# Reshaping a minibinder for a carrier domain-containing protein

The target was a carrier domain-containing protein from Pseudomonadota.

Target sequence: MENETMKTIETLCALIQDNLLSQHQGAQLTVTPETALLEEGWLDSLTIMSIVTAVEQEFAIAFPENKIVAASFRTPAALWAVVEAGLAATV

Starting binder sequence: SNEEEILRIFRRYILAHILLLFKDEDDEEALEYYKKILDEIYEKIYERLVEKAKEKGLKPSGDPDEIVRQVMEKAEDDLPDIIDEALQ

Predicted structure:
Amino acid sequence: MENETMKTIETLCALIQDNLLSQHQGAQLTVTPETALLEEGWLDSLTIMSIVTAVEQEFAIAFPENKIVAASFRTPAALWAVVEAGLAATV
Amino acid sequence: SNEEEILRIFRRYILAHILLLFKDEDDEEALEYYKKILDEIYEKIYERLVEKAKEKGLKPSGDPDEIVRQVMEKAEDDLPDIIDEALQ
């Protein structure tokens, strides 16, 4: 059957970008896998949880609580490693 | 129950708070110790946070996700002091 969800790092970057722009109205930001999300101060606890929820919904995974740590959120590439592990566990 | 779901969601916010607090910290042992302590008291922390939010005029409504988000939006700034009080 048809696979409607694109399970790629580009989808994750767009998801993160949409969440950041909705929380920071008027901001100009293009999210790439190397964007320093944590160091550049884009994240607060509300935004982190919005992203976690969106990731769970978009990729149909359960985000592991032990990965709600700084290392996972420094860049979209780091967060993608968590998503990939979750996708592999659901197969 | 709704209360169990609310507390489960709140625990994730506590983890996000710890993440931000320790973002520049290299001491993983200190981080894990702090996580264990907060995991034991997060319910008490939530009760105090809700009290603070209500003092500021919040009337929580909606599903558990919406309730926790409303509480955090209203009283997150009080969270460090509430944690310190609970640790005493």
């Amino acid at each position: 059957m048809e696979n409607e969800t694109m399970k790629t790092i580009e989808t994750l970057c767009a998801l993160i970008q949409d969440n950041l722009l909705s929380q920071h109205q008027g901001a100009q930001l293009t999210v790439t896998p190397e964007t320093a999300l944590l160091e550049e101060g884009w994240l607060d606890s509300l935004t982190i949880m919005s992203i976690v929820t969106a990731v769970e919904q978009e990729f149909a995974i359960a985000f592991p609580e032990n990965k709600i740590v700084a290392a996972s959120f420094r860049t979209p590439a780091a967060l993608w490693a968590v998503v990939e592990a979750g996708l592999a566990a659901t197969v | 129950s709704n209360e169990e779901e609310i507390l489960r969601i709140f625990r994730r916010y506590i983890l996000a708070h710890i993440l931000l607090l320790f973002k520049d910290e290299d001491d993983e042992e200190a981080l894990e110790y702090y996580k264990k302590i907060l995991d034991e008291i997060y319910e008490k922390i939530y009760e105090r946070l809700v009290e603070k939010a209500k003092e500021k005029g919040l009337k929580p409504s909606g599903d558990p996700d919406e309730i926790v988000r409303q509480v955090m939006e209203k009283a997150e700034d009080d969270l460090p002091d509430i944690i310190d009080e609970a640790l005493q």

Every structure and every effect on binding here came from computation, and none was measured.

## Tyr13Ser

The Tyr13Ser variant was predicted to bind less strongly than the starting design, our reference. In the binder's first helix, Tyr13 had rested against the target's Leu46 and Met49, whereas serine only grazed Met49. New contacts appeared elsewhere, but apparently could not make up for taking a broad ring off this hydrophobic patch.

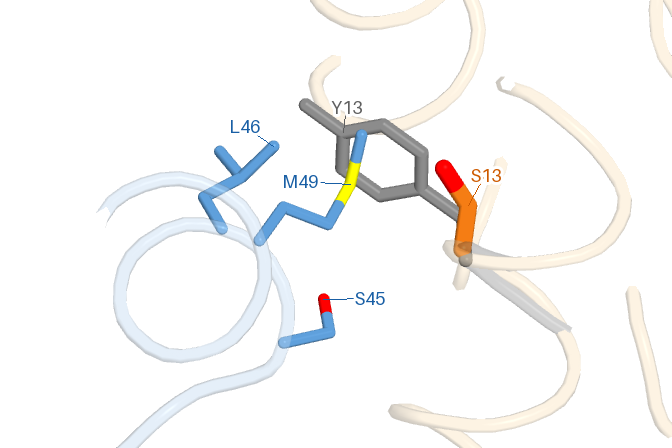
Tyr13Ser beside the target's Ser45, Leu46 and Met49, with the old side chain gray, the new one orange and target residues blue. Each close-up shows one of several predicted models, with close polar atoms joined by dashes; some don't hold up in repeat predictions, and the text doesn't count them.

## Lys35Ile

For Lys35Ile, the prediction was an impairment. Lys35, in the binder's second helix, had only brushed the target's Val69, and isoleucine made no lasting contact. So small a change at the interface did not explain the result.

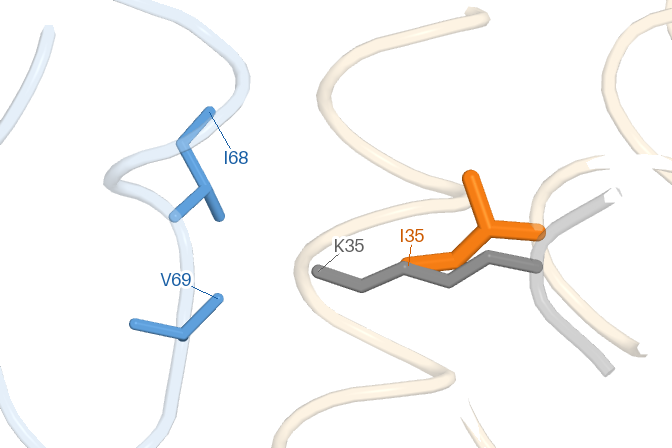
Lys35Ile with the target's Ile68 and Val69.

## Arg8Lys, Leu15Met and Leu20Glu

Together, Arg8Lys, Leu15Met and Leu20Glu were predicted to fall far short of the reference. In the binder's first helix, Arg8 had skimmed the target's Glu65, Leu15 had covered its Glu65 and Ile68, and Leu20 its Leu43, Asp44, Ser45 and Ile48. The variant could not be placed reliably on the target, and no single replacement could be blamed.

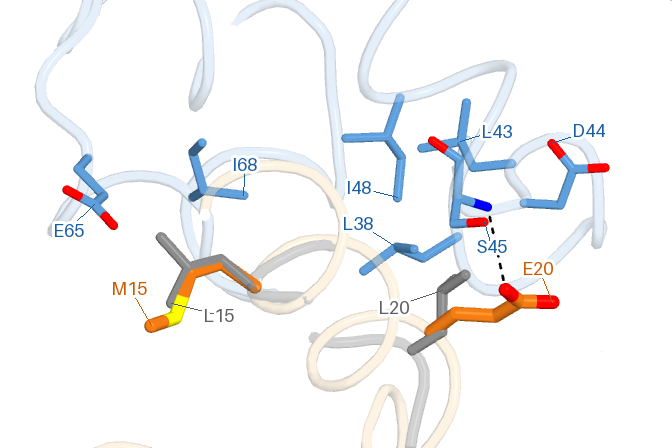
Leu20Glu and Leu15Met among target residues including Asp44, Ile48, Glu65 and Ile68.

## Leu20Asp

Think of Leu20Asp as a large predicted downgrade. Aspartate lost leucine's contact with the target's Ile48 and hardly reached its Leu43, Asp44 and Ser45. The binder's Arg12 also lost a hydrogen bond to the target backbone at Phe63. With the rest of this sequence unchanged, aspartate seemed to surrender hydrophobic packing without finding a polar partner in return.

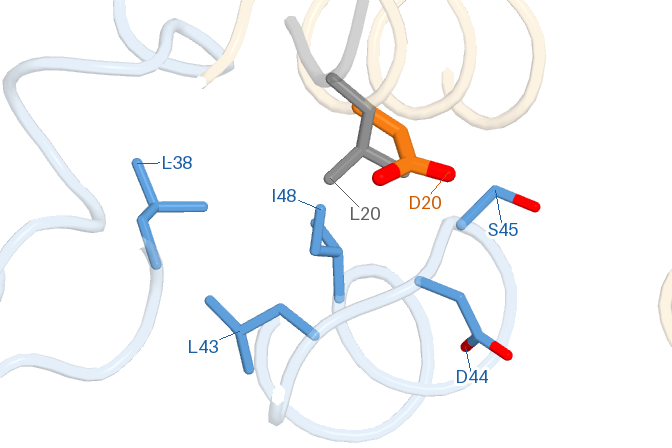
Leu20Asp with the target's Leu38, Leu43, Asp44, Ser45 and Ile48.

## Lys23Leu

The Lys23Leu variant was expected to bind much less strongly. From a binder loop, Lys23 had leaned on the target's Leu38 and hydrogen-bonded through its own backbone to the target's Arg74. Leucine only grazed both, and the binder's Leu19 also came away from Leu38. A side chain can influence where its backbone sits, so the loop may have shifted.

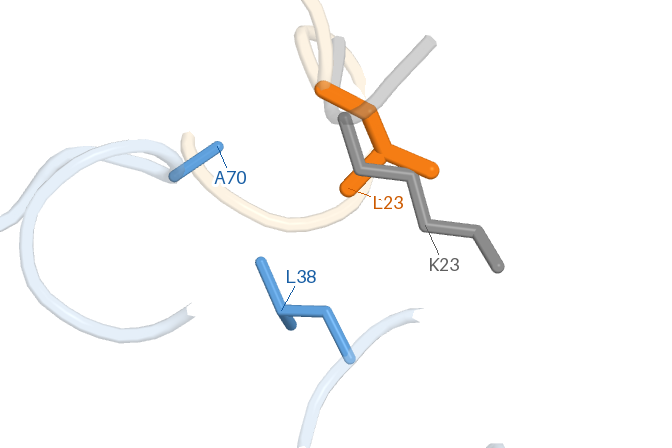
Lys23Leu near the target's Leu38 and Ala70.

## Arg11His, Leu15Tyr and Lys23Asp

For Arg11His, Leu15Tyr and Lys23Asp, the computed result was an impairment. In the binder's first helix, histidine gave up Arg11's salt bridge to the target's Glu65, while tyrosine kept leucine's partners. In the loop, aspartate preserved the backbone bond to the target's Arg74, but neither it nor the binder's Leu19 held the target's Leu38. Any of these losses could have contributed.

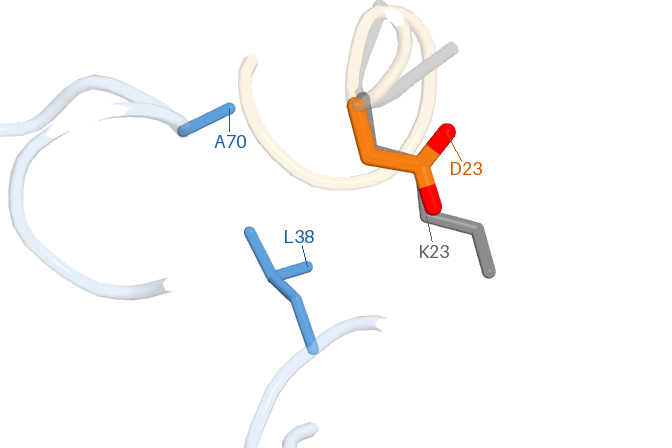
Lys23Asp near the target's Leu38 and Ala70.

## Arg11Tyr, Leu19Ile and Arg69Met

Set against the reference, Arg11Tyr, Leu19Ile and Arg69Met underperformed in prediction. Isoleucine kept all of Leu19's target neighbours, and methionine, in the binder's third helix, settled against the target's Leu46. However, the salt bridge from position 11 vanished, as did the hydrogen bond from the binder's Glu76 to the target's Ser45. The polar losses may have outweighed the added packing.

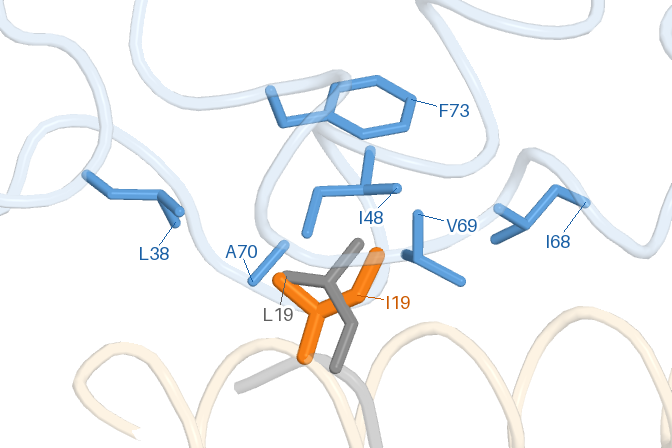
Leu19Ile among the target's Leu38, Ile48, Ile68, Val69, Ala70 and Phe73.

## Leu20Phe

Leu20Phe amounted to a large downgrade in modelled binding. Leucine had fitted against the target's Leu43 to Ser45 stretch and Ile48, but with phenylalanine no dependable bound arrangement emerged. Both are hydrophobic, so the bulk and rigidity of the ring were plausible causes.

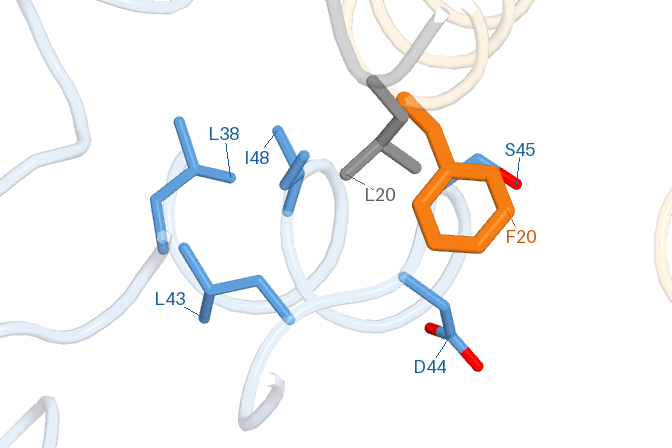
Leu20Phe with the target's Leu38, Leu43, Asp44, Ser45 and Ile48.

## Leu15Met, Leu19Ile and Glu76Asn

The variant with Leu15Met, Leu19Ile and Glu76Asn was predicted to bind far less strongly. It reshaped two binder leucines that shared the target's Ile68 and shortened the third-helix side chain that had bonded to the target's Ser45. Its position on the target was too uncertain to read new contacts or single out a cause.

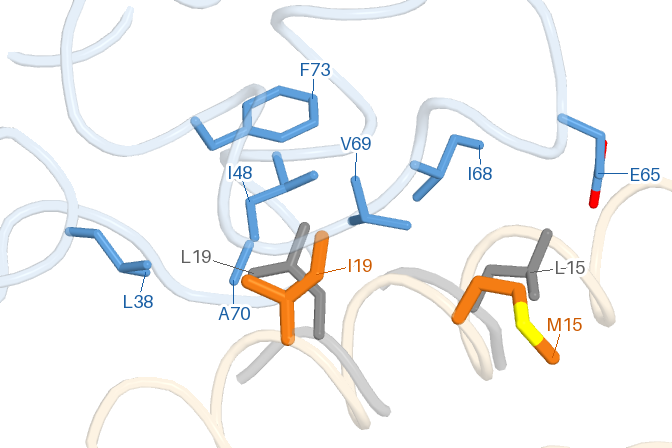
Leu19Ile and Leu15Met among target residues including Leu38, Glu65, Ile68 and Phe73.

## Glu25Lys, Asp81Glu and Ile83Leu

For Glu25Lys, Asp81Glu and Ile83Leu, the prediction was impaired binding. None of these binder positions, one in a loop and two in the third helix, had been in steady contact, and afterwards only the lysine brushed the target's Arg74. The contacts offered no explanation.

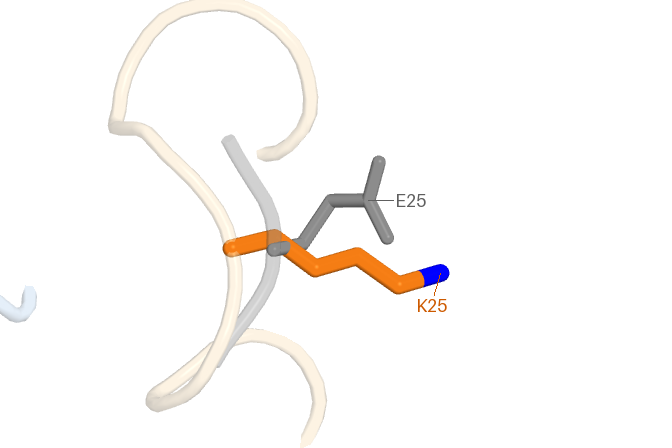
Glu25Lys, with no target residue near enough to be drawn.

## Arg11Lys

Compared with the reference, Arg11Lys was computed to underperform. The binder kept its positive charge, yet lost the salt bridge to the target's Glu65. Arginine's longer reach and broad guanidinium group probably mattered, since histidine and tyrosine had also failed to replace that interaction.

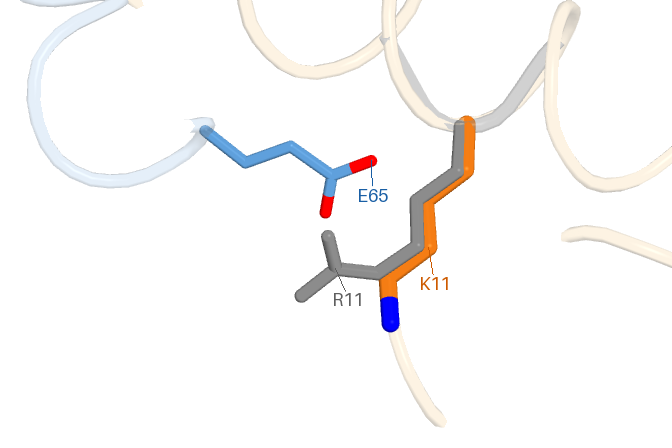
Arg11Lys beside the target's Glu65.

## Leu20Met

Think of Leu20Met as a predicted upgrade, which made it the new reference. Methionine kept the target's Leu43, Asp44 and Ile48 and traded its Ser45 for Leu38. Elsewhere, the binder's Arg69 gained hydrogen bonds to the target's Ser50 and Leu46 backbone, while the binder's Arg12 lost its bond to the target's Phe63. A flexible, unbranched side chain may have let the binder settle differently.

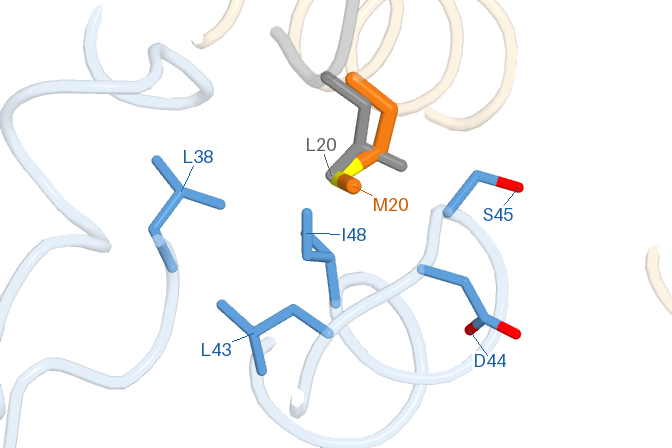
Leu20Met with the target's Leu38, Leu43, Asp44, Ser45 and Ile48.

## Leu15Ala

The Leu15Ala variant was expected to bind much less strongly than the Met20 reference. Alanine still touched the target's Ile68 but no longer reached its Glu65. The binder's Arg12 regained its bond to the target's Phe63, while the binder's Arg69 lost its bond to the target's Leu46 backbone. Alongside Met20, the smaller side chain apparently cost packing without enough compensation.

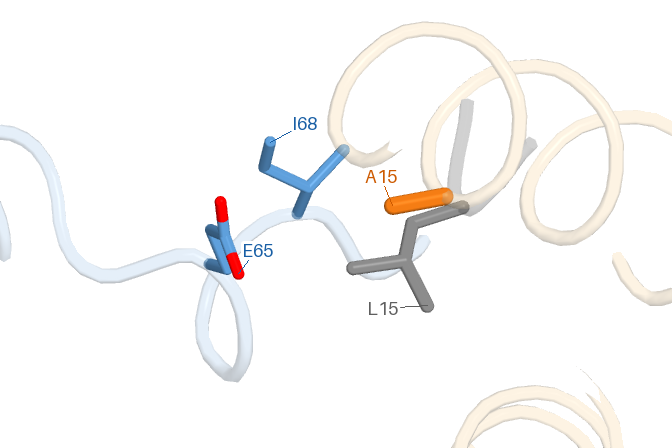
Leu15Ala beside the target's Glu65 and Ile68.

## Tyr13Val

For Tyr13Val, the modelled result was a large impairment. Valine held the target's Met49 but not its Leu46. On the binder, Met72 picked up Leu46, but Arg12 and Ala16 slipped off Met49 and Arg69 lost its bond to the target backbone. As with serine, a small side chain seemed unable to support the packing around it.

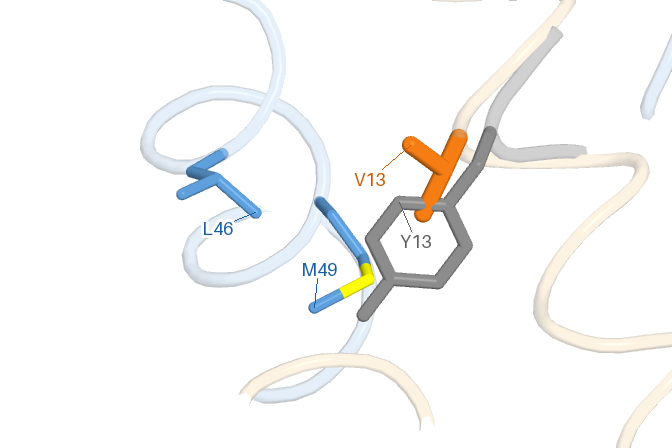
Tyr13Val beside the target's Leu46 and Met49.

## Leu15Phe

Leu15Phe was predicted to trail the reference. The ring met the same target residues as leucine, Glu65 and Ile68. The binder's Arg12 recovered its bond to the target's Phe63, but the binder's Arg69 let go of the target's Ser50. Extra bulk may have nudged the helices without adding a partner.

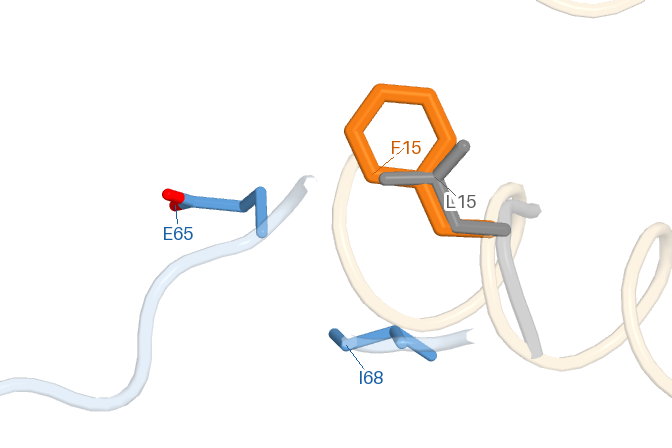
Leu15Phe beside the target's Glu65 and Ile68.

## Leu19Tyr

Leu19Tyr came out as a large downgrade in predicted binding. The binder's Leu19 had sat in a hydrophobic pocket formed by the target's Leu38, Ile48, Ile68, Val69, Ala70 and Phe73. With tyrosine, no trustworthy complex emerged. The pocket probably had neither room for the ring nor a partner for its hydroxyl.

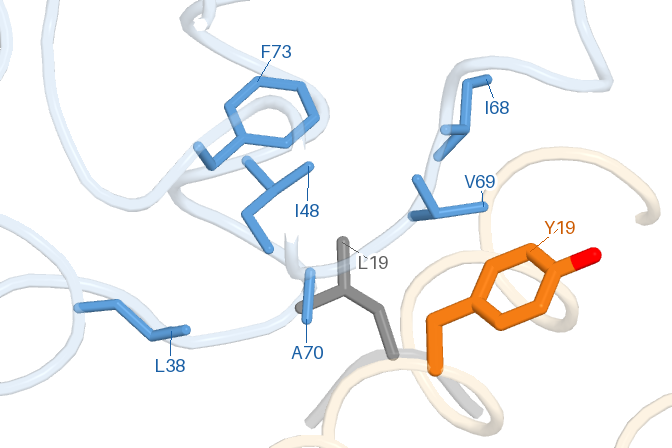
Leu19Tyr among the target's Leu38, Ile48, Ile68, Val69, Ala70 and Phe73.

## Leu15Ala, Met20Asp and Tyr42Leu

The variant with Leu15Ala, Met20Asp and Tyr42Leu was predicted to bind more strongly, and all three replacements passed into the new reference. Alanine again kept only the target's Ile68. Aspartate gave up methionine's hydrophobic partners, lay against the target's Asp44 and Ser45, and hydrogen-bonded to the Ser45 backbone. Position 42, in the binder's second helix, had no steady target contact before or after.

Recall that Ala15 and Asp20 had each fared badly when introduced alone. The target's Ser45 sat at the start of a helix, where exposed backbone NH groups often welcome a carboxylate. Perhaps the smaller residue at binder position 15 let aspartate reach that site, although an indirect contribution from Leu42 could not be excluded.

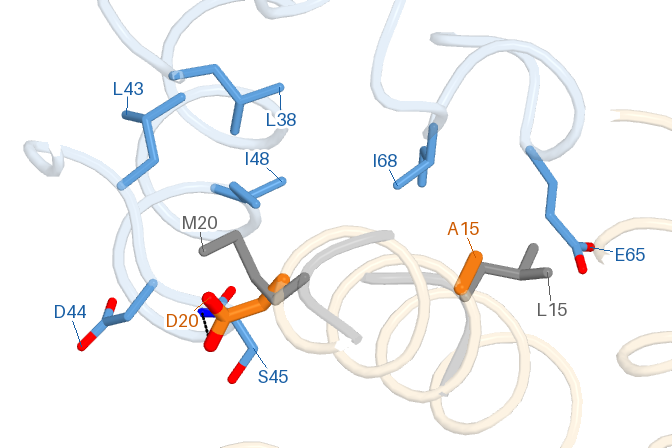
Met20Asp and Leu15Ala among target residues including Asp44, Ser45, Glu65 and Ile68.

## Lys23Ile

For Lys23Ile, the prediction was a large impairment. In this reference the binder's Lys23 only skimmed the target's Leu38, Ala70 and Arg74, and isoleucine sat more firmly on Leu38. Yet the binder's Leu19 lost that same residue, and its Asp20 lost packing against the target's Asp44 and Ser45. Like leucine earlier, a branched hydrophobic residue here seemed to unsettle its neighbours.

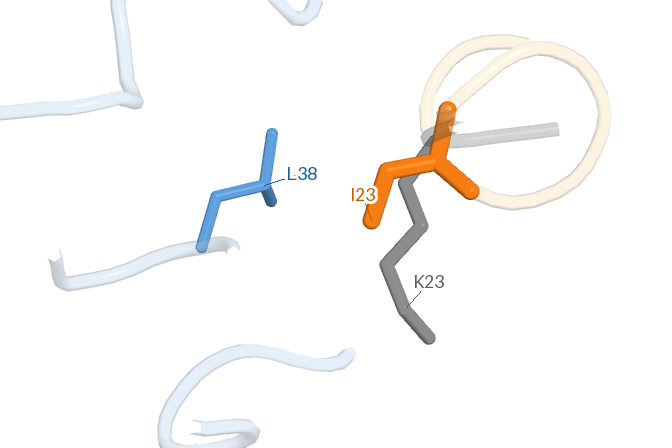
Lys23Ile beside the target's Leu38.

## Asp20Leu

Against the reference, Asp20Leu underperformed in prediction. Leucine recovered the target's Leu43 and Ile48, and hydrogen bonds to its Phe63 and Arg74 returned elsewhere. But the bond to the target's Ser45 backbone was gone, and the binder's Glu76 came close to the target's like-charged Asp44. With Ala15 and Leu42 present, aspartate was thus favored over leucine, reversing their order in the starting design.

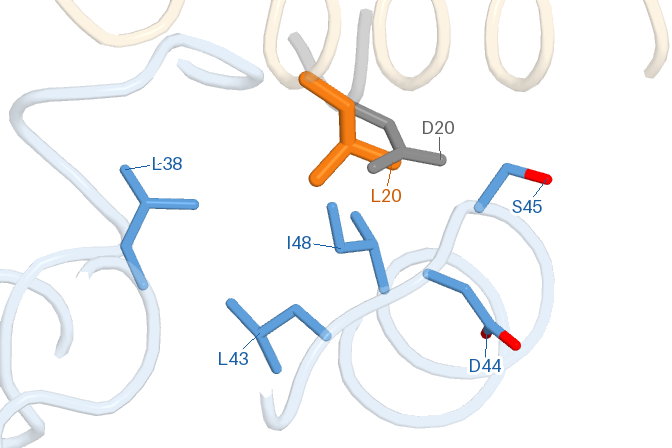
Asp20Leu with the target's Leu38, Leu43, Asp44, Ser45 and Ile48.

## The final design: Leu15Ala, Leu20Asp and Tyr42Leu

The best design differed from the start by Leu15Ala, Leu20Asp and Tyr42Leu, having passed through methionine at position 20. Its predicted binding was far better than that of the start, and its interface was modelled with confidence.

Final binder sequence: SNEEEILRIFRRYIAAHILDLFKDEDDEEALEYYKKILDEILEKIYERLVEKAKEKGLKPSGDPDEIVRQVMEKAEDDLPDIIDEALQ

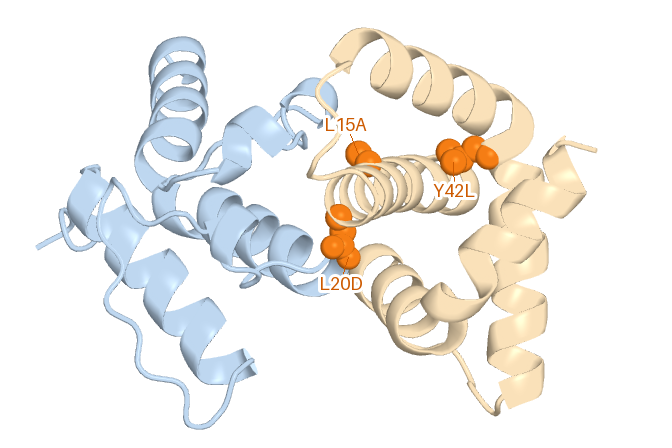
The whole final complex, with the target pale blue, the binder pale orange and side chains that differ from the start as orange spheres.

## What this target wanted from a binder

The predictions favored a first helix that covered the target's hydrophobic surface with closely fitted side chains. The binder's Leu19 filled the pocket, its Tyr13 spanned the target's Leu46 and Met49, and its small Ala16 lay against the target's Ser45, Ile48 and Met49. Polar residues completed the interface: the binder's Arg11 and Arg12 met the target's Glu65, with Arg12 also bridging to the target's Glu56. From the third helix, Arg69 bonded to the target's Ser50 and Leu46 backbone, and Glu76 to its Ser45.

Binder positions 15 and 20 appeared best chosen together. With leucine at 15, the predictions preferred methionine at 20. Better still was alanine at 15 with aspartate bonding to the target's Ser45 backbone, a pairing seen only alongside Leu42.

On the binder, the predictions argued against small residues at 13, aromatic rings at 15, 19 or 20, branched hydrophobic residues at 23, and even lysine in place of Arg11. They also showed that a replacement that fared badly alone could belong in a better combination.